Side-chain replacements in a minibinder against a Fusobacterium macro domain protein

The target was a macro domain protein from Fusobacterium.

Target sequence: MIKYISNKNIFNSKCEFLINPVNCIGVMGKGLALQFKNLFPNNFLKYRQHCLEGNLSIGKLLITSENNRKIINFPTKEDWRNPSKLEYIILGLEKLETAINRFNIKSIAFPKIGAGLGGLEWNLVLEEIKKFHQRINQNVIIEIYI

Starting binder sequence: MYRLKDPEAADLLDYKGLDVMVVQYKDKKGNIHVQVFLYKDGKKNVVRFIAKNAREKKRIVKAIMDKYA

Predicted starting complex, target first:
């Protein structure tokens, strides 16, 4: 089931996992990324270390636990200065499908990944999220914060 | 089915055709307990070890991935 949530704070979601859209350079400098850094500083340190070592790239995921939340660092850009590409979203969603199946994940909260600063048309990204949702267990709850 | 219980980190990646998940937890002494899940051609392998630090963990994980690739 996909739930669309408007005018609310993703950090108040009751989902098991929160998606943090990230670049592969190791910067959480603005907007939602800065909020993740401020609320989850240890997640940021782990994410930055992975980026500096070349261990986080498009199509990989890094999951951490902090403050009773689980965070999925989901690369949507290679570099924060460059636009996102729909292919990056597709590859990340494929890995997320694997994670859901293998870790029996029950609920995930998404921001508007790839849109805004990413430069992608949200309707295109949303269609990929809907296709992804069709491929996973239908009992998994997907919240999308718009 | 494996469920994550507050991992220090879980990495999901592809390595030379292997689908790899590396899950780690720290104990009170600072040792790192690691589970490496490796999937290839419908086969699942799980390797468990304890590392004293991140450098040792990284070296052993790479050796495991090389063995199963």
């Amino acid at each position: 089931m996909i739930k669309y949530i408007s005018n609310k704070n993703i950090f108040n979601s009751k989902c098991e996992f929160l998606i943090n859209p990230v670049n592969c350079i190791g910067v959480m400098g603005k907007g939602l990324a800065l909020q993740f850094k401020n609320l989850f500083p240890n997640n940021f340190l782990k994410y930055r270390q992975h980026c500096l070592e070349g261990n986080l790239s498009i199509g990989k995921l890094l999951i951490t636990s902090e403050n009773n939340r689980k965070i999925i660092n989901f690369p949507t850009k290679e570099d924060w200065r460059n636009p996102s590409k729909l292919e990056y979203i597709i590859l990340g969603l494929e890995k997320l499908e694997t994670a859901i199946n293998r870790f029996n994940i029950k609920s995930i909260a998404f921001p508007k990944i790839g849109a805004g600063l990413g430069g992608l048309e949200w309707n295109l990204v949303l269609e990929e999220i809907k296709k992804f949702h069709q491929r996973i267990n239908q009992n998994v709850i997907i919240e999308i914060y718009i | 089915m494996y469920r994550l219980k507050d991992p220090e980190a879980a990495d999901l990646l592809d390595y030379k055709g292997l689908d790899v998940m590396v899950v780690q937890y720290k104990d009170k002494k600072g040792n790192i307990h690691v589970q490496v899940f490796l999937y290839k051609d419908g086969k699942k392998n799980v390797v468990r070890f304890i590392a004293k630090n991140a450098r040792e963990k990284k070296r052993i994980v790479k050796a495991i991935m090389d063995k199963y690739a």

All structures and binding effects described here came from computation, and none was measured.

The D6E mutant looked, in the prediction, like a much worse binder than the reference, meaning the best design so far, which at this point was the starting sequence. The binder's D6 sat in a loop and formed a salt bridge with the target's K70. Glutamate keeps the charge and adds one methylene group, yet the mutant could not be placed on the target with confidence, so there were no new contacts to explain the result. The reference kept D6.

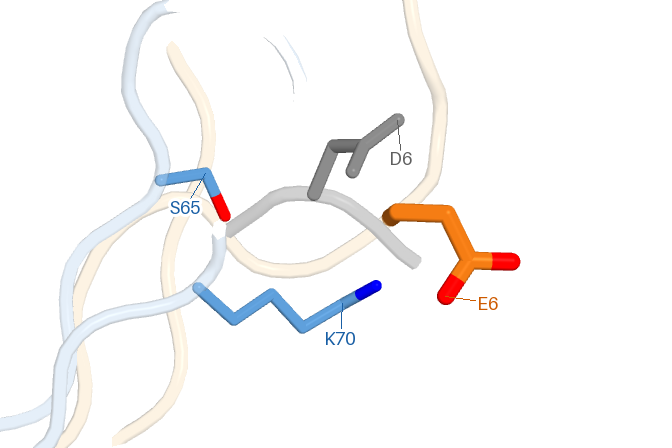
D6E near target S65 and K70, with the mutant laid onto the earlier design's pose, the old side chain in gray, the new one in orange and target residues in blue. Each close-up shows one of several predicted models, with close polar atoms joined by dashes; the text counts only contacts that most of the models share.

Per the model, D19N probably impaired recognition of the target severely. D19, in the binder's second strand, had formed salt bridges with K95 and R102 on a target helix. Asparagine has nearly the same shape but no charge. The mutant had no reliable bound structure, however, so the loss could not be pinned on charge alone. The replacement was dropped.

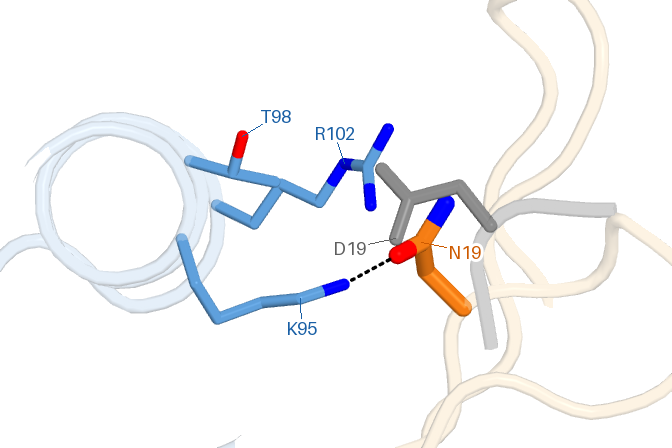
D19N with target K95, T98 and R102.

Next, L13F raised predicted binding by a large margin. This position in the binder's first strand rested against the target's K60 both before and after the replacement. A phenyl ring can lie along the hydrocarbon stem of a lysine, but so can leucine, and the unchanged partner did not explain so large a gain. The L13F mutant became the reference.

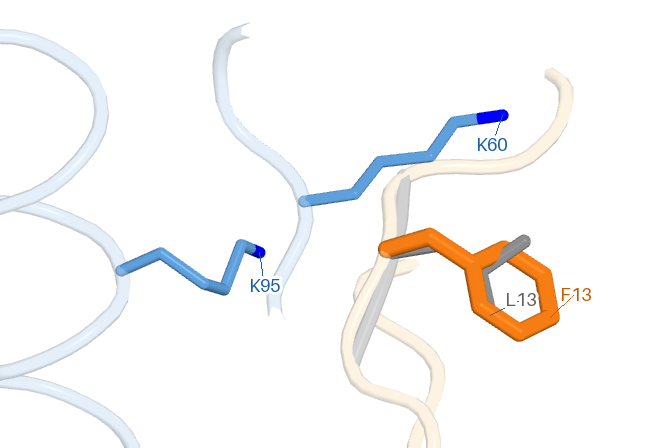
L13F with target K60 and K95.

The Y39K mutant was predicted to be a worse binder than this new reference. Y39, in the binder's third strand, had lain against the target's R102, which the lysine only grazed. The binder also lost the salt bridge from D19 to R102, along with the contacts of A9 with target K46 and of L12 with target F103. A flexible cation was presumably a poorer neighbor for arginine than a flat aromatic ring. Y39 stayed.

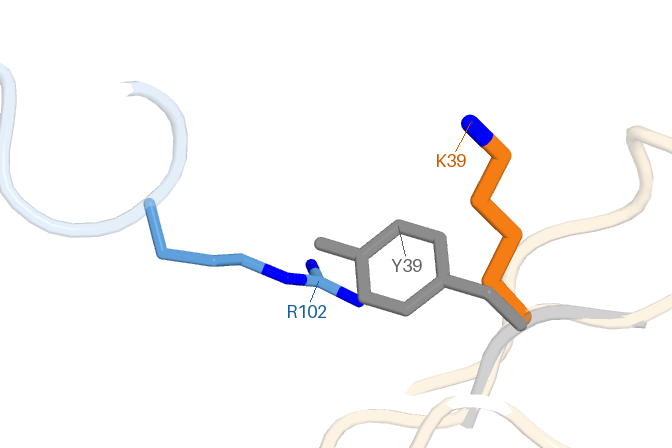
Y39K with target R102.

According to the model, Y39R probably did great harm to recognition. The arginine made no lasting contact with the target, the binder's D19 again lost its salt bridge to R102, and its Y2 and L12 came away from target F103. Together, the lysine and arginine results suggested that positive charge here unsettled the interface around R102. This mutant was also set aside.

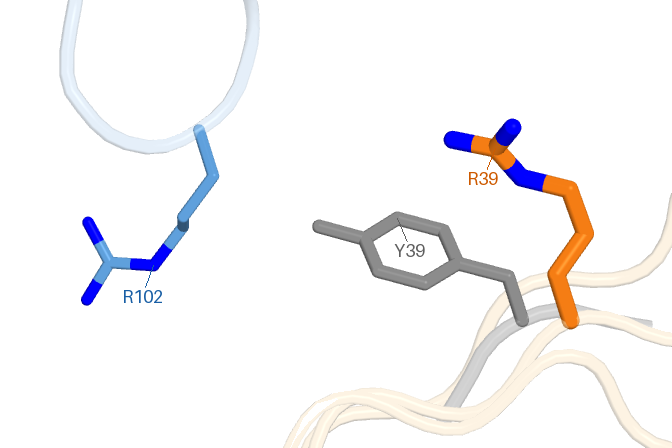
Y39R with target R102.

The L4Y replacement lowered predicted binding. L4, in the binder's N-terminal loop, had nestled among the target's hydrophobic F17, I63 and F103, and tyrosine retained only F103. The binder's A10 gained contact with F103, but its M1, Y2 and R3 lost their respective partners, target N104, F103 and E16. The longer, more polar ring seemed to fit poorly and shift the loop, and L4 was kept.

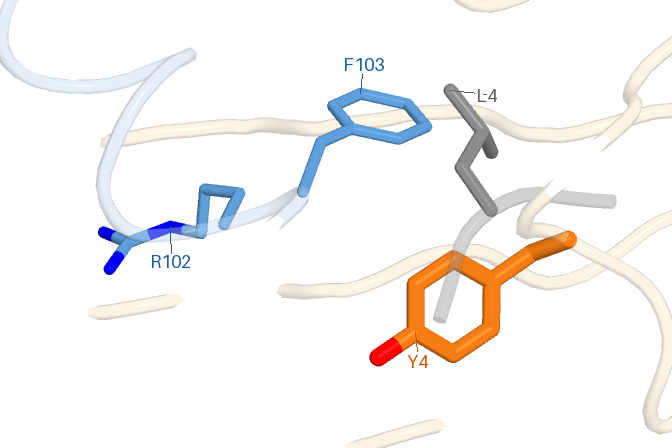
L4Y with target R102 and F103, with the old binder laid onto the new pose.

The M1F mutant looked like a worse binder than the reference in the calculation. The binder's first residue had leaned on N104 in a target loop, whereas phenylalanine merely brushed target N101, R102 and N104. A rigid ring may have been less able than a flexible chain to settle on this polar surface. Methionine was retained.

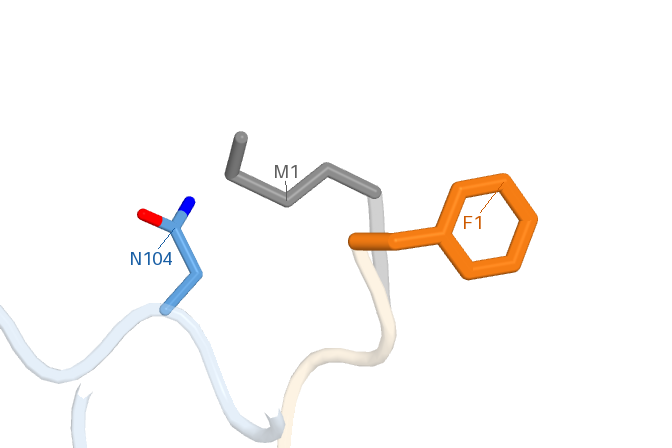
M1F with target N104.

Per the model, D6E, now made in the reference carrying F13, probably enhanced recognition of the target. The binder's residue 6 gave up its salt bridge with target K70, lay against S65 and E66, and hydrogen-bonded to the backbone of N67. The loop rearranged around it: Y2 gained a backbone hydrogen bond with target R102, and L4 reached target T64 and S65 while leaving F17. The R3 salt bridge to target E16 and the P7 backbone pairing with target S65 were lost.

The longer side chain may have let the loop seat differently. The same replacement had fared very badly with L13 present, so its predicted effect depended on the rest of the sequence. The reference became D6E + L13F.

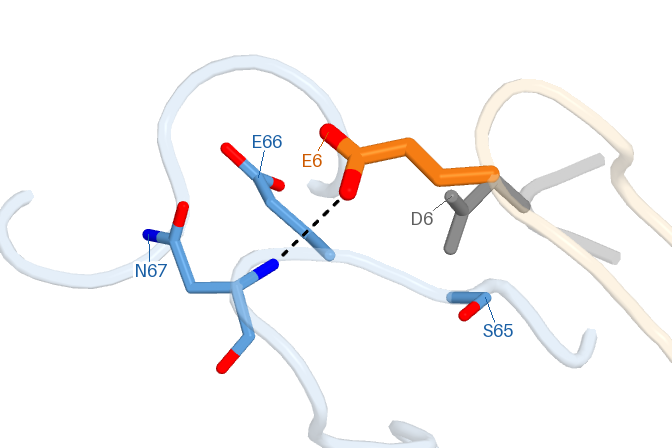
D6E with target S65, E66 and N67, with the old binder laid onto the new pose.

In this background, E8I sharply lowered predicted binding. The binder's loop residue E8 had only skimmed target K46, I63, T64 and S65, and isoleucine skimmed the same residues apart from K46. The binder's A9 and D11 gained contacts with target K46 and H50, respectively, but L4 left T64 and S65, and P7 lost its backbone hydrogen bond to K46. Losing a negative charge near that lysine, or adding a beta-branched residue, may have disturbed the loop. E8 remained.

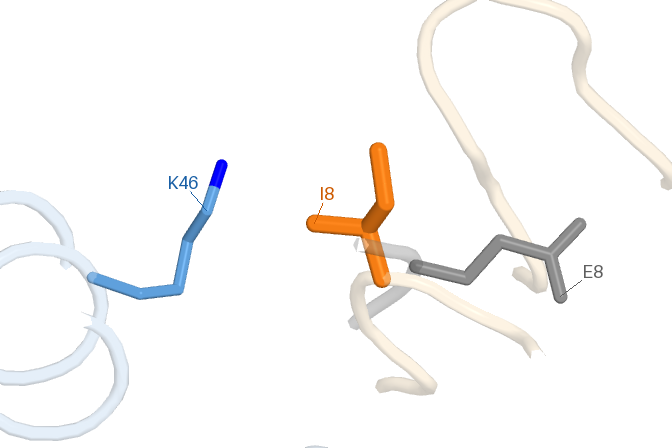
E8I with target K46.

The M1Q mutant was predicted to bind neither better nor worse than the reference. Methionine now touched target F103 and N104, while glutamine stayed against N104 and added a hydrogen bond to it. That polar contact plausibly made up for the lost hydrophobic one. With no gain, the reference was unchanged.

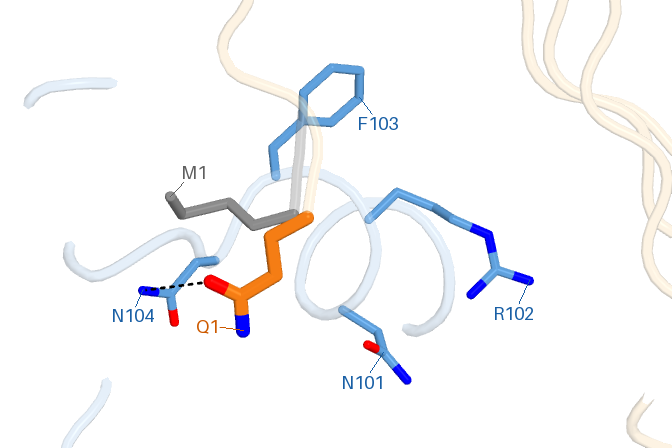
M1Q with target N101, R102, F103 and N104.

The model indicated that E6F probably impaired recognition. The binder's residue 6 left target S65, E66 and N67, and its ring settled among F17, I63, K70 and F103. Binder E8 gained a backbone hydrogen bond with target S65, and A9 met target K46. However, M1 lost target N104, and Y2 lost both R102 and F103. The ring apparently found a hydrophobic site at the expense of the N-terminal contacts, and E6 was kept.

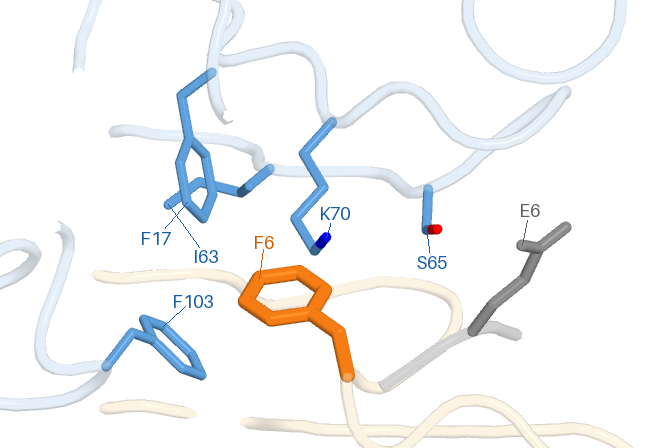
E6F with target F17, I63, S65, K70 and F103, with the old binder laid onto the new pose.

The Y2E replacement cut predicted binding steeply. Like tyrosine, the glutamate in this binder loop made a backbone hydrogen bond with target R102 and touched F103. Elsewhere, the binder's E6 gained a hydrogen bond to the backbone of target E66, and L12 lost F103. These modest changes hardly explained the size of the drop, although a carboxylate is probably a poorer partner for phenylalanine than another ring is. Y2 stayed.

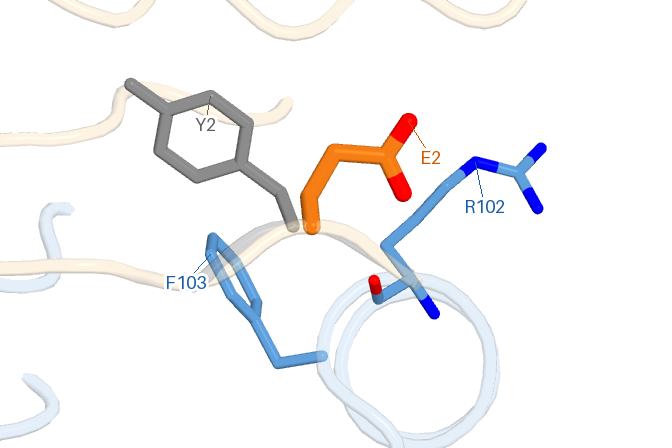
Y2E with target R102 and F103.

The F13E mutant looked like a far worse binder than the reference in the prediction. The binder's F13 had rested on the target's K60, and an acid might seem a natural partner for that lysine. Yet no trustworthy complex emerged, which left the cause unresolved. An opposite charge nearby was no guarantee of a useful salt bridge, and F13 was retained.

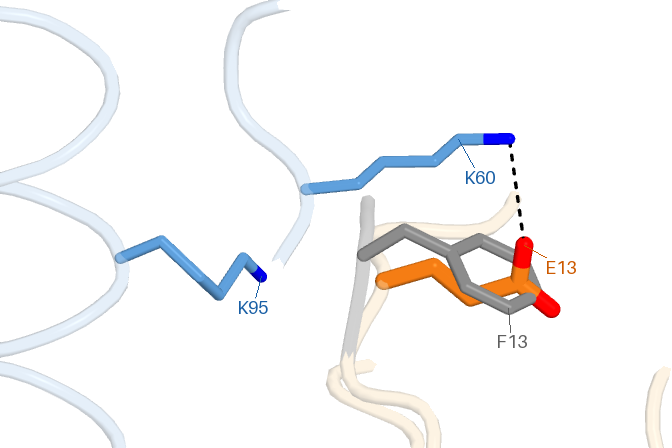
F13E with target K60 and K95.

Per the model, D11L probably enhanced recognition of the target. D11, in the binder's first strand, had hydrogen-bonded to target H50. Leucine instead fitted against target N55 and L62, while the binder's L12 lost contact with target T98. Covering nonpolar surface beside L62 was apparently worth more than the hydrogen bond, perhaps also because an aspartate is costly to strip of water. The reference became D6E + D11L + L13F.

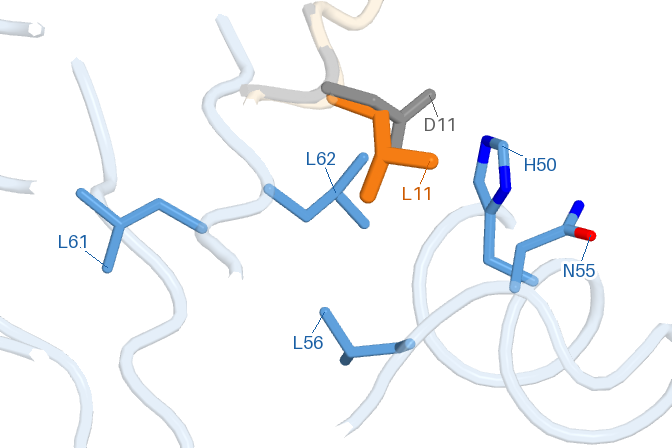
D11L with target H50, N55, L56, L61 and L62.

Next door, L12H kept predicted binding steady. Both residues made the backbone hydrogen bond from the binder's first strand to target L61, and both touched target K95, A99 and F103. Histidine gave up I63 and added T98 and R102, while contact with F103 was gained by the binder's A10 and lost by its Y2. The exchanges seemed to cancel out, and L12 remained.

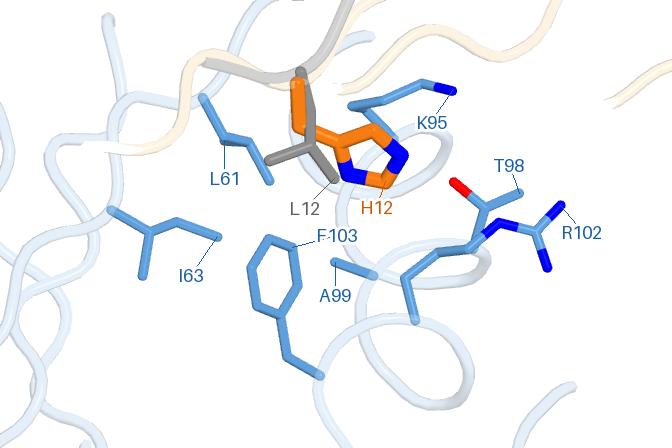
L12H with target L61, I63, K95, T98, A99, R102 and F103.

The D19H mutant was computed to be about as good a binder as the reference. The binder's salt bridges to target K95 and R102 gave way to a hydrogen bond with K95. A negative charge was therefore not essential in this background. The contacts did not show why asparagine had done so badly in the starting design, though the sequences also differed elsewhere. D19 was kept.

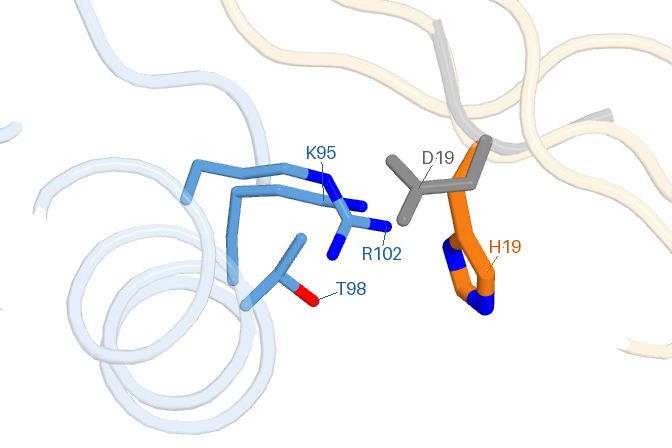
D19H with target K95, T98 and R102.

According to the model, F13Q probably left recognition intact. Glutamine lay against target K60 as phenylalanine had, and the binder's K57 gained a salt bridge with target E53, which may have offset any cost. An aromatic ring was thus not required here, and the contrast with glutamate hinted that negative charge was unwelcome at this position. The reference did not change.

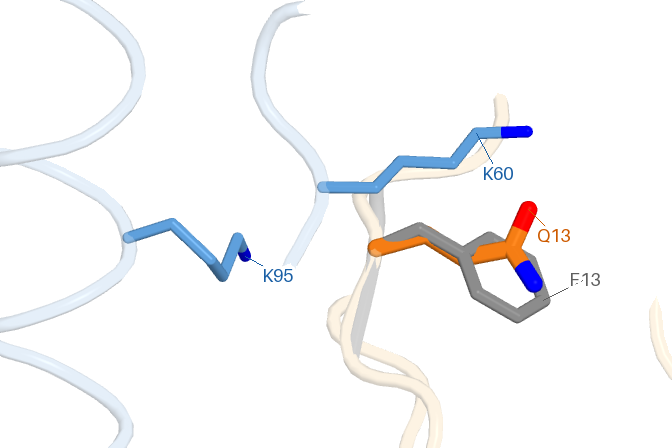
F13Q with target K60 and K95.

The best design overall was D6E + D11L + L13F. It had a confidently modelled interface and was predicted to bind far better than the starting design.

Final binder sequence: MYRLKEPEAALLFDYKGLDVMVVQYKDKKGNIHVQVFLYKDGKKNVVRFIAKNAREKKRIVKAIMDKYA

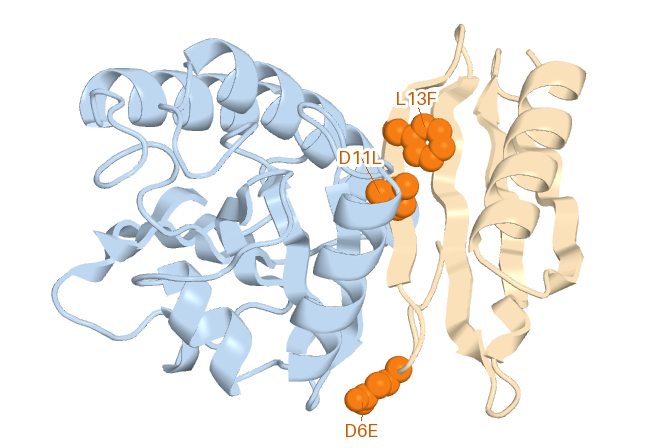
The whole final complex, with the target in pale blue, the binder in pale orange and the side chains that differ from the start as orange spheres.

Taken together, the predictions favored a binder whose first strand paired with the target's, through backbone hydrogen bonds from A10 to target I63 and from L12 to target L61. Along that binder strand, they preferred leucine to aspartate at position 11, beside target L62, and accepted leucine or histidine at 12, against target A99 and F103. At 13, over target K60, phenylalanine gave a large predicted gain, glutamine later matched it, and glutamate was strongly disfavored.

In the binder's N-terminal loop, the predictions favored flexible methionine or glutamine at position 1, tyrosine at 2 and leucine at 4, gathered around target F103 and N104. They also favored glutamate at 8 and, once F13 was present, at 6. Facing target K95 and R102, binder position 19 did well with aspartate or, in the later background, histidine, and position 39 did best with tyrosine. The choices that the predictions argued against were phenylalanine at 1 or 6, tyrosine at 4, isoleucine at 8, glutamate at 2 or 13, a positive charge at 39 and, at least in the starting sequence, asparagine at 19.